# Substitutions in a nanobody designed against a bacterial DUF488 domain-containing protein

Target, a DUF488 domain-containing protein: MTDLAARLHGWGYEGRTVDDLIEFAHATASTVVVDVRLTPISRRPGFSKRRLAAALDEAGLGYLHLRALGNPRDNRPGFAEPATPAGAAAHRRFASEVLTTEGARAAVDRLVELAGVTDLVVVCFEADQTTCHRRLVIEAVASHQLVAA

Starting nanobody, numbered sequentially along the chain: EVQLVESGGGLVQAGDSLRLSCTASGRSISGLTVAWFRQAPGKEREFVSVIRLYDDTTDYADSVRGRFSISADSAKNTVYLQMNSLKPEDTAVYYCAVGPVPSPRGFGREKNYDHWGQGTQVTVSS

This is the structural model for those sequences.
């Protein structure tokens, strides 16, 4: 059984450029960039949804925005301190309240299907994956594969 | 290995409609991209329409936009091309093709598609 979660590569645009993302996608043999931001708007050049999708297309890469996997604004402060009780509570809340929604389960199904075709880059802001919900998204793909087996 | 079977071709009069089907077997197409191409006698094969199945993005050649509509039924592993207001110029062998084509720049490029059906004839008389 293929470990589909291993085909998902987390990446954050903090302190980085769209060209860095494209380079990372090519280095990991990823052909689709998956955007797990709740609101894909950014002051960093090229990282708002439309401009990002256009730049990726120019490089031959797909773009998929999965809003249902976004982290609620009021749950984000805990993620900044992941090794604290507040961080643990924020992680549990994301898992129990976001990942259990019908929309999030459908989005995880989509990720599992797509990971069967290509490696993927999973994008949010934070360069440090330990401070971003994208790690929990990738773990959800692993858990889904075990249950679906 | 993916195998594709087209159906629904035939002889019709100008102004008529036809619906083509492309059914895949051997693997699910739900993460892939499926396109229709066509080849008229004496002409090069040309792009007609595409659906990217991971987000249902569609596109069409200018010559068919507004008349043709592409859709999918993932449960049946099938893609459809609804062809309305058919013209004699639409006469061709229609091929479906599938591949991992992630971005719009690649949609119309034949070499991006790994597997092809045998084609179905559509003939539109005036």
């Amino acid at each position: 059984m293929t470990d589909l979660a291993a085909r998902l590569h987390g990446w954050g645009y903090e302190g980085r450029t769209v060209d860095d993302l494209i380079e990372f996608a090519h280095a990991t043999a990823s052909t689709v960039v998956v955007d797990v931001r709740l609101t894909p708007i950014s002051r960093r050049p090229g990282f708002s949804k439309r401009r990002l999708a256009a730049a990726l297309d120019e490089a031959g890469l797909g773009y998929l925005h999965l809003r249902a996997l976004g982290n609620p604004r009021d749950n984000r402060p805990g993620f900044a301190e992941p090794a604290t009780p507040a961080g643990a509570a924020a992680h549990r809340r994301f898992a129990s309240e976001v990942l259990t929604t019908e929309g999030a389960r459908a989005a995880v199904d989509r990720l599992v299907e797509l990971a069967g075709v290509t490696d993927l880059v999973v994008v949010c802001f934070e360069a440090d994956q330990t401070t971003c919900h994208r790690r929990l998204v990738i773990e959800a793909v692993a858990s889904h594969q075990l249950v679906a087996a | 290995e993916v195998q594709l079977v087209e159906s629904g071709g035939g002889l019709v009069q100008a102004g008529d409609s036809l619906r083509l089907s492309c059914t895949a077997s051997g693997r699910s197409i739900s993460g892939l991209t499926v396109a229709w191409f066509r080849q008229a006698p004496g002409k090069e094969r040309e792009f007609v329409s595409v659906i990217r199945l991971y987000d249902d993005t569609t596109d069409y050649a200018d010559s068919v936009r507004g008349r043709f509509s592409i859709s999918a039924d993932s449960a049946k592993n099938t893609v459809y091309l609804q062809m309305n207001s058919l013209k004699p110029e639409d006469t061709a062998v229609y091929y479906c093709a599938v591949g991992p084509v992630p971005s719009p720049r690649g949609f119309g490029r034949e070499k991006n598609y790994d597997h092809w059906g045998q084609g179905t004839q559509v003939t539109v008389s005036s």

All structures and outcomes here come from computation, and none reflects a measured affinity.

## 1. P100L/R105H

By the model, P100L/R105H was far less likely to bind than the starting design, which remained the baseline. In the binder's CDR3, P100 had only grazed target V117, whereas R105 had lain against target D57 and E58 and hydrogen-bonded to both. The mutant could not be placed reliably. Histidine, shorter and mostly neutral, may have suited that acidic helix poorly.

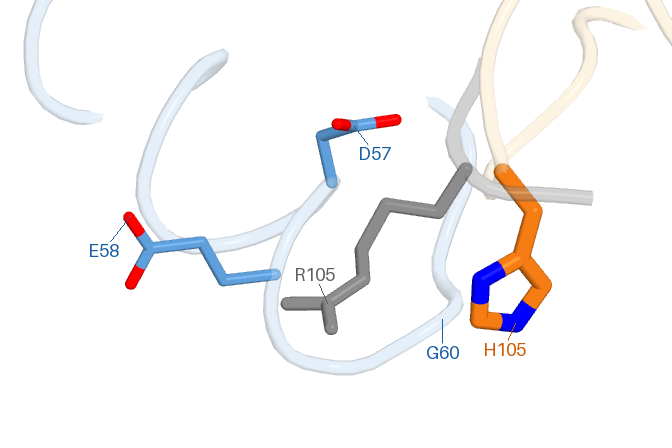
R105H near target D57, E58 and G60, with the old side chain in gray, the new one in orange and target residues in blue. Here and below, any dashes link polar atoms that lie close in one sampled model; the text goes by what most predictions agree on, which may be fewer bonds.

## 2. S30H/P102L

S30H/P102L made binding far less likely in the model and was dropped. Binder S30, in CDR1, had skimmed target E113, and P102, in CDR3, had rested on target T31. No dependable complex emerged. Added bulk or the loss of proline's backbone restraint could have been responsible.

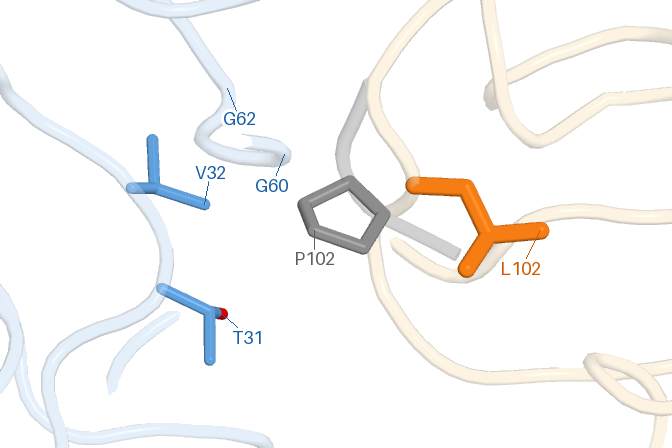
P102L overlaid on the earlier pose, with target T31, V32, G60 and G62.

## 3. S30G

The model rated S30G more likely to bind, and it became the baseline. Glycine touched target E113 as lightly as serine had, so the contacts did not explain the gain. Extra backbone freedom may have helped CDR1 settle.

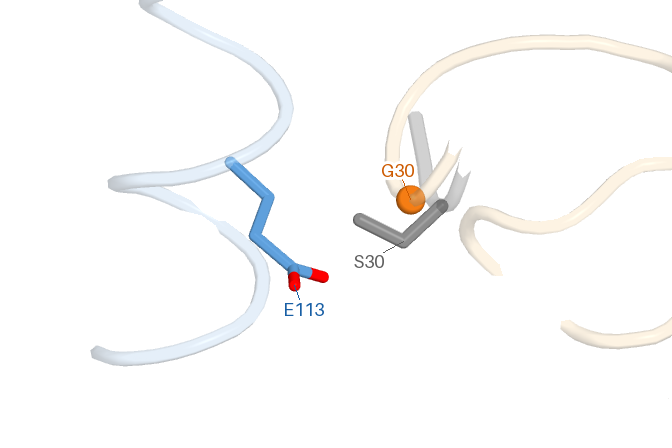
S30G beside target E113.

## 4. Y54K/P104L

Y54K/P104L was predicted to be far less likely to bind than the baseline. Binder Y54, in CDR2, had covered a hydrophobic patch formed by target V32, L64 and L114, while P104 had leaned on target D57. The mutant's position was uncertain. Lysine plausibly brought an unwelcome charge to the patch, although leucine may also have loosened CDR3.

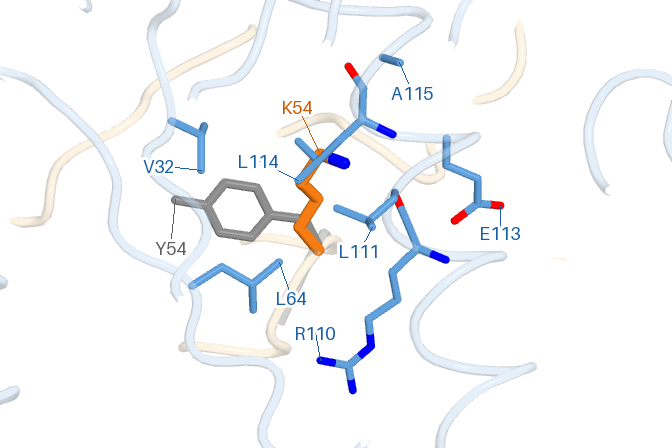
Y54K overlaid on the earlier pose, with target residues including V32, L64, R110 and L114.

## 5. P102D/R105I

With P102D/R105I, the modelled chance of binding fell sharply. No credible pose replaced the one in which binder P102 met target T31 and R105 met target D57 and E58. Together the substitutions made CDR3 more negative near an acidic surface and removed a proline, either of which might have hurt.

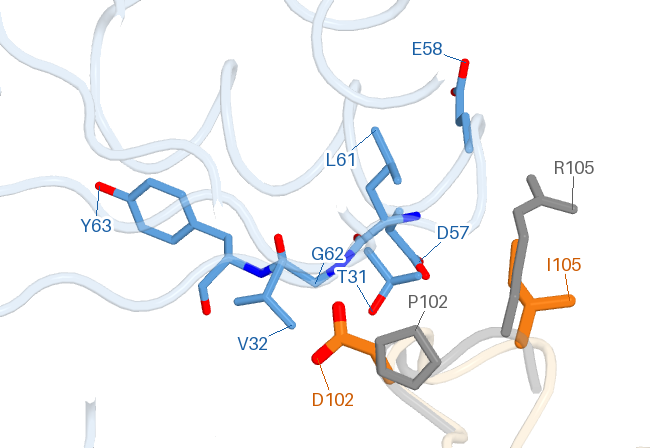
P102D/R105I overlaid on the earlier pose, with target residues including T31, V32, D57 and E58.

## 6. Y54L/R105N

Y54L/R105N was also far less likely to bind, by the model, and yielded no trustworthy complex. Leucine was hydrophobic but lacked the broad ring that binder Y54 had set against target V32, L64 and L114. Asparagine lacked arginine's reach along target D57 and E58. The two effects could not be separated.

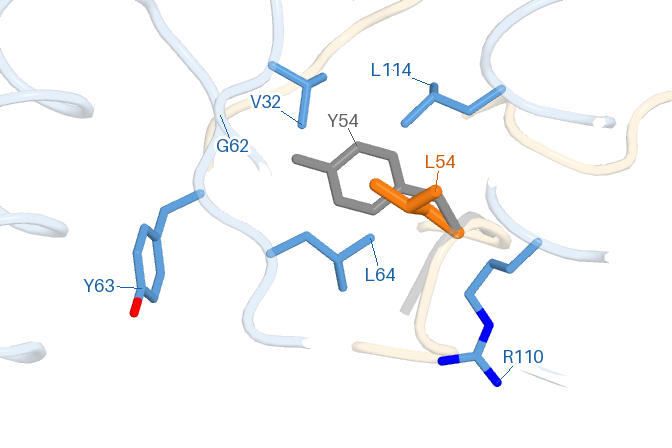
Y54L with target residues including V32, L64 and L114.

## 7. Y54G/R105S

The model judged Y54G/R105S far less likely to bind than the baseline and could not dock it with confidence. Glycine left no side chain for the target's V32, L64 and L114 patch, and serine offered little to target D57 and E58. Both regions probably lost buried surface.

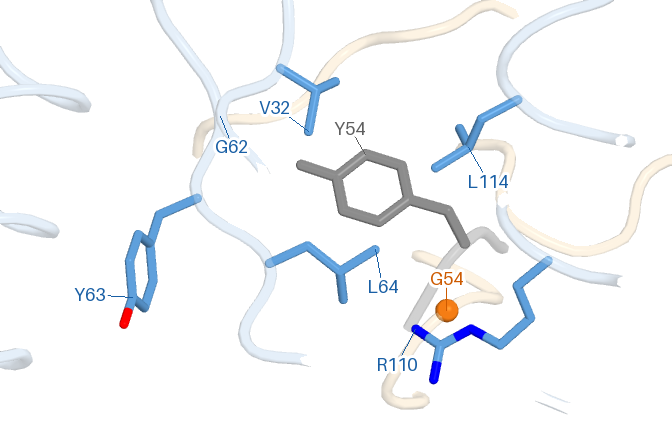
Y54G with target residues including V32, L64 and L114.

## 8. L32F/D55G

Predicted binding became far less likely with L32F/D55G. Binder L32, in CDR1, had sat against target V117, and D55, in CDR2, had brushed target Y63, L64 and R110. With no reliable structure, it was unclear whether the larger ring or the more flexible CDR2 was at fault.

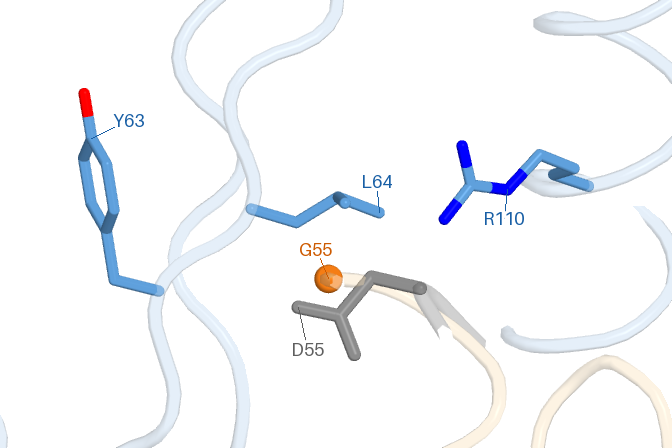
D55G near target Y63, L64 and R110.

## 9. G30R/L32W

G30R/L32W came out far less likely to bind in the model. Yet binder R30 formed a salt bridge with target E113, which glycine had hardly reached, and W32 kept leucine's contact with target V117. These contacts did not account for the loss. An exposed salt bridge often adds little, and tryptophan may have been too bulky.

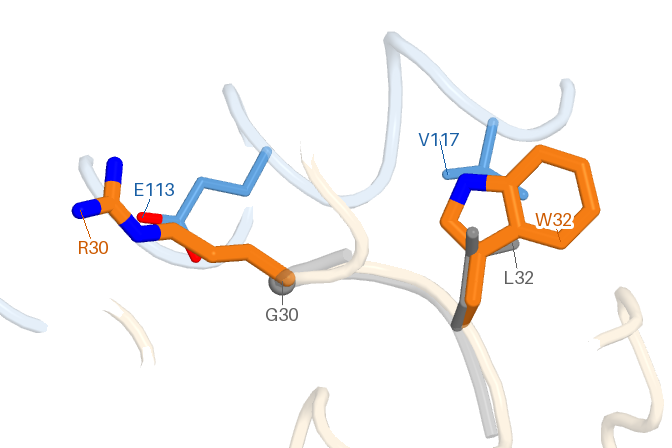
G30R/L32W against target E113 and V117.

## 10. G31P/R105E

By the model, G31P/R105E was less likely to bind, and the baseline was kept. In CDR1, P31 fitted against target E113, L114 and V117, which glycine had only grazed, but binder L32 lost its contact with V117. E105 retained the backbone hydrogen bond to target D57, but gave up arginine's packing against D57 and E58 and placed a like charge near D57. Repulsion may have contributed to the decline.

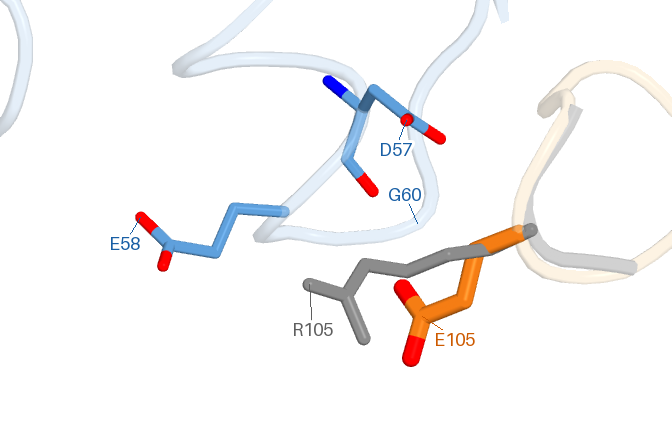
R105E near target D57, E58 and G60.

## 11. G31D

G31D alone left the nanobody far less likely to bind in the prediction, with no well-defined pose. Binder G31 had lain at the edge of target E113, L114 and V117. A carboxylate there would have faced an acid and two hydrophobic side chains, a probable mismatch.

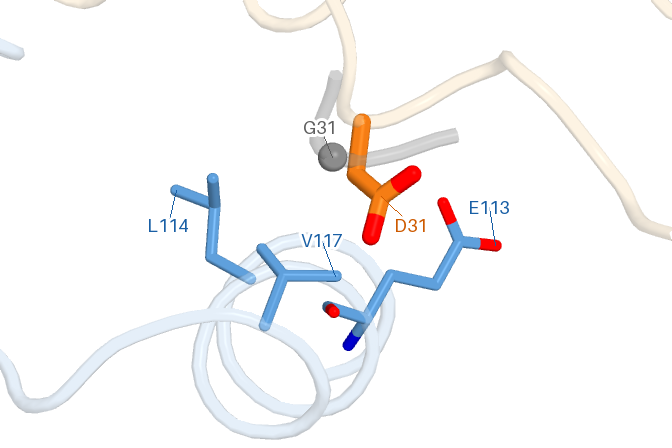
G31D beside target E113, L114 and V117.

## 12. L32A/R105K

For L32A/R105K, the model found binding far less likely and gave no dependable placement. Alanine was probably too short to replace binder L32 against target V117. Lysine kept the charge of R105 near target D57 and E58 but lacked its flat guanidinium group. Preserving that charge was not enough in this pair.

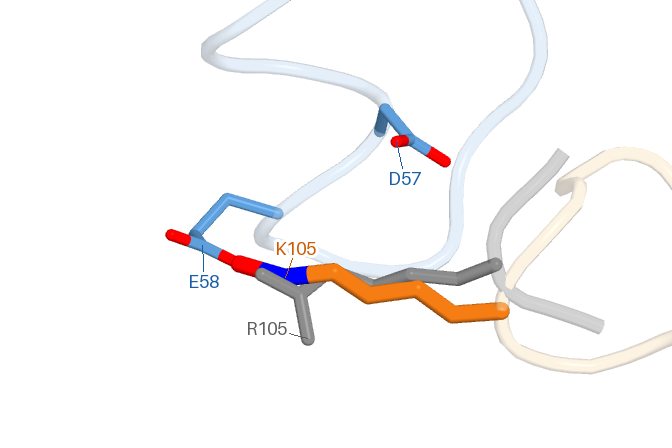
R105K near target D57 and E58.

## 13. Y54F/P100L

Y54F/P100L was more likely to bind, according to the model, and replaced the baseline. Binder F54 covered target V32, L64 and L114 as tyrosine had, suggesting that the hydroxyl was dispensable. L100 settled against target T118, whereas proline had only skimmed V117. Binder S103 also gained a hydrogen bond to the backbone of target D57 while losing its packing against that residue.

Neither substitution could be credited alone. The presence of P100L here did, however, point toward R105H as the liability in mutant 1, albeit on a different background.

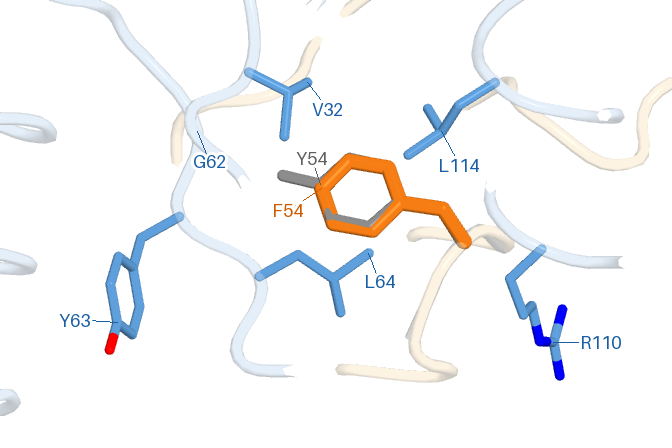
Y54F with target residues including V32, L64 and L114.

## 14. P102A/S103Y

Relative to the new baseline, P102A/S103Y was far less likely to bind by the model's estimate. Binder P102 had rested on target T31, and S103 had hydrogen-bonded to the side chain and backbone of target D57 while nestling against G60 and L61. The mutant had no reliable pose. Tyrosine may not have fitted this close approach, and alanine may have relaxed the loop.

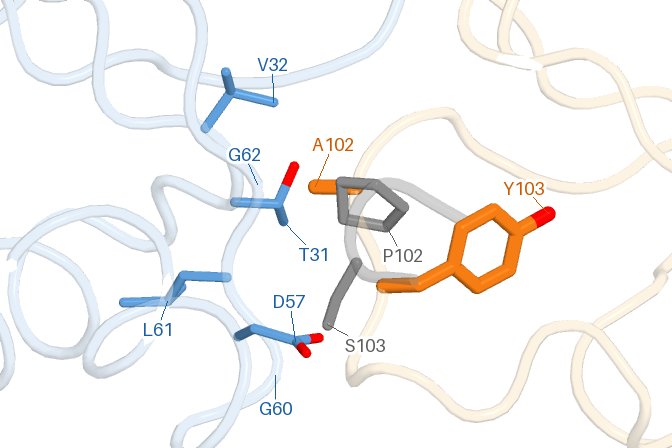
P102A/S103Y overlaid on the earlier pose, with target residues including T31, D57, G60 and L61.

## 15. L53D

The single substitution L53D made the nanobody far less likely to bind in the model. Binder L53, in CDR2, had formed a backbone hydrogen bond to target R110. The mutant adopted another pose, in which D53 made no persistent contact with the target. Since aspartate has the same backbone groups, the leucine side chain may have served to hold CDR2 in shape.

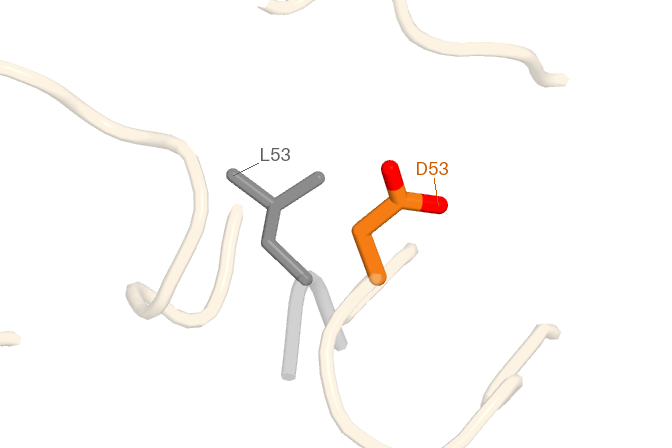
L53D with the old binder overlaid on the new pose and no target residue close enough to draw.

## 16. G31P/G106R

The model scored G31P/G106R as more likely to bind, and both substitutions were retained. Binder P31 again turned glycine's light touch on target E113, L114 and V117 into close packing, and this time L32 stayed against V117. In CDR3, R106 just reached target G60, where glycine had made no lasting contact, and P102 gained a contact with target V32.

The contacts suggested a benefit from proline, and implicated R105E in the decline of mutant 10. The added positive charge of R106 may also have helped, and neither substitution was tested alone.

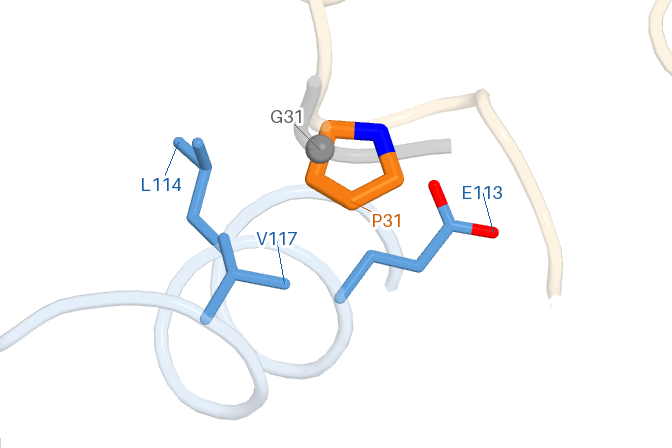
G31P against target E113, L114 and V117.

## Final design

Mutant 16 was the best overall. It carried S30G/G31P/Y54F/P100L/G106R and was far more likely to bind than the starting design, by the model, with a confidently predicted interface.

Final sequence: EVQLVESGGGLVQAGDSLRLSCTASGRSIGPLTVAWFRQAPGKEREFVSVIRLFDDTTDYADSVRGRFSISADSAKNTVYLQMNSLKPEDTAVYYCAVGLVPSPRRFGREKNYDHWGQGTQVTVSS

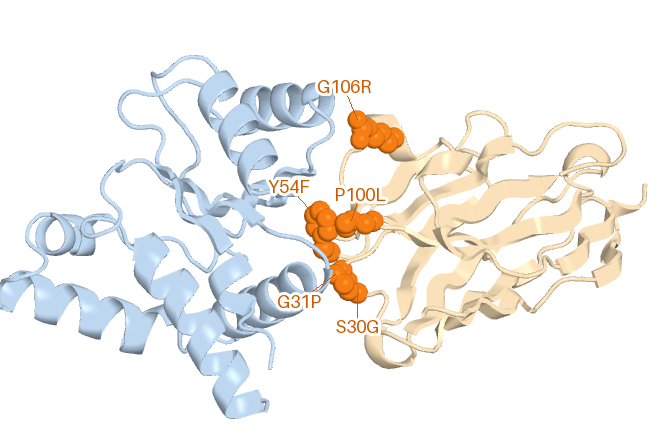
The final complex, with the target in pale blue, the binder in pale orange and side chains that differ from the start as orange spheres.

## What the predictions favor

On the target's hydrophobic surface, the predictions favored an aromatic ring at binder position 54, covering target V32, L64 and L114. In the final model, F54 also lay against target R110 and formed a backbone hydrogen bond to it. Compact or aliphatic side chains suited the neighbouring stretch of target helix: binder P31 met E113, L114 and V117, and L32 and L100 both met V117. Glycine was preferred to serine at binder position 30.

Around the target's acidic helix, the predictions favored keeping CDR3 residues 102 to 105 unchanged. Binder P102 rested on target T31 and V32, the small polar S103 hydrogen-bonded to D57, and P104 leaned on D57. Binder R105 ended with a backbone hydrogen bond to target D57 and a salt bridge to E58. Every replacement of R105 fared worse, but each had a partner substitution, and the glutamate mutant lost least, so charge alone did not explain the pattern.

The clearest things to avoid were aspartate at binder positions 31 and 53, each tested alone. On the weaker evidence of paired substitutions, the predictions also disfavored non-aromatic residues at binder position 54, larger or smaller side chains at 32, bulk at 103 and loss of the prolines at 102 and 104.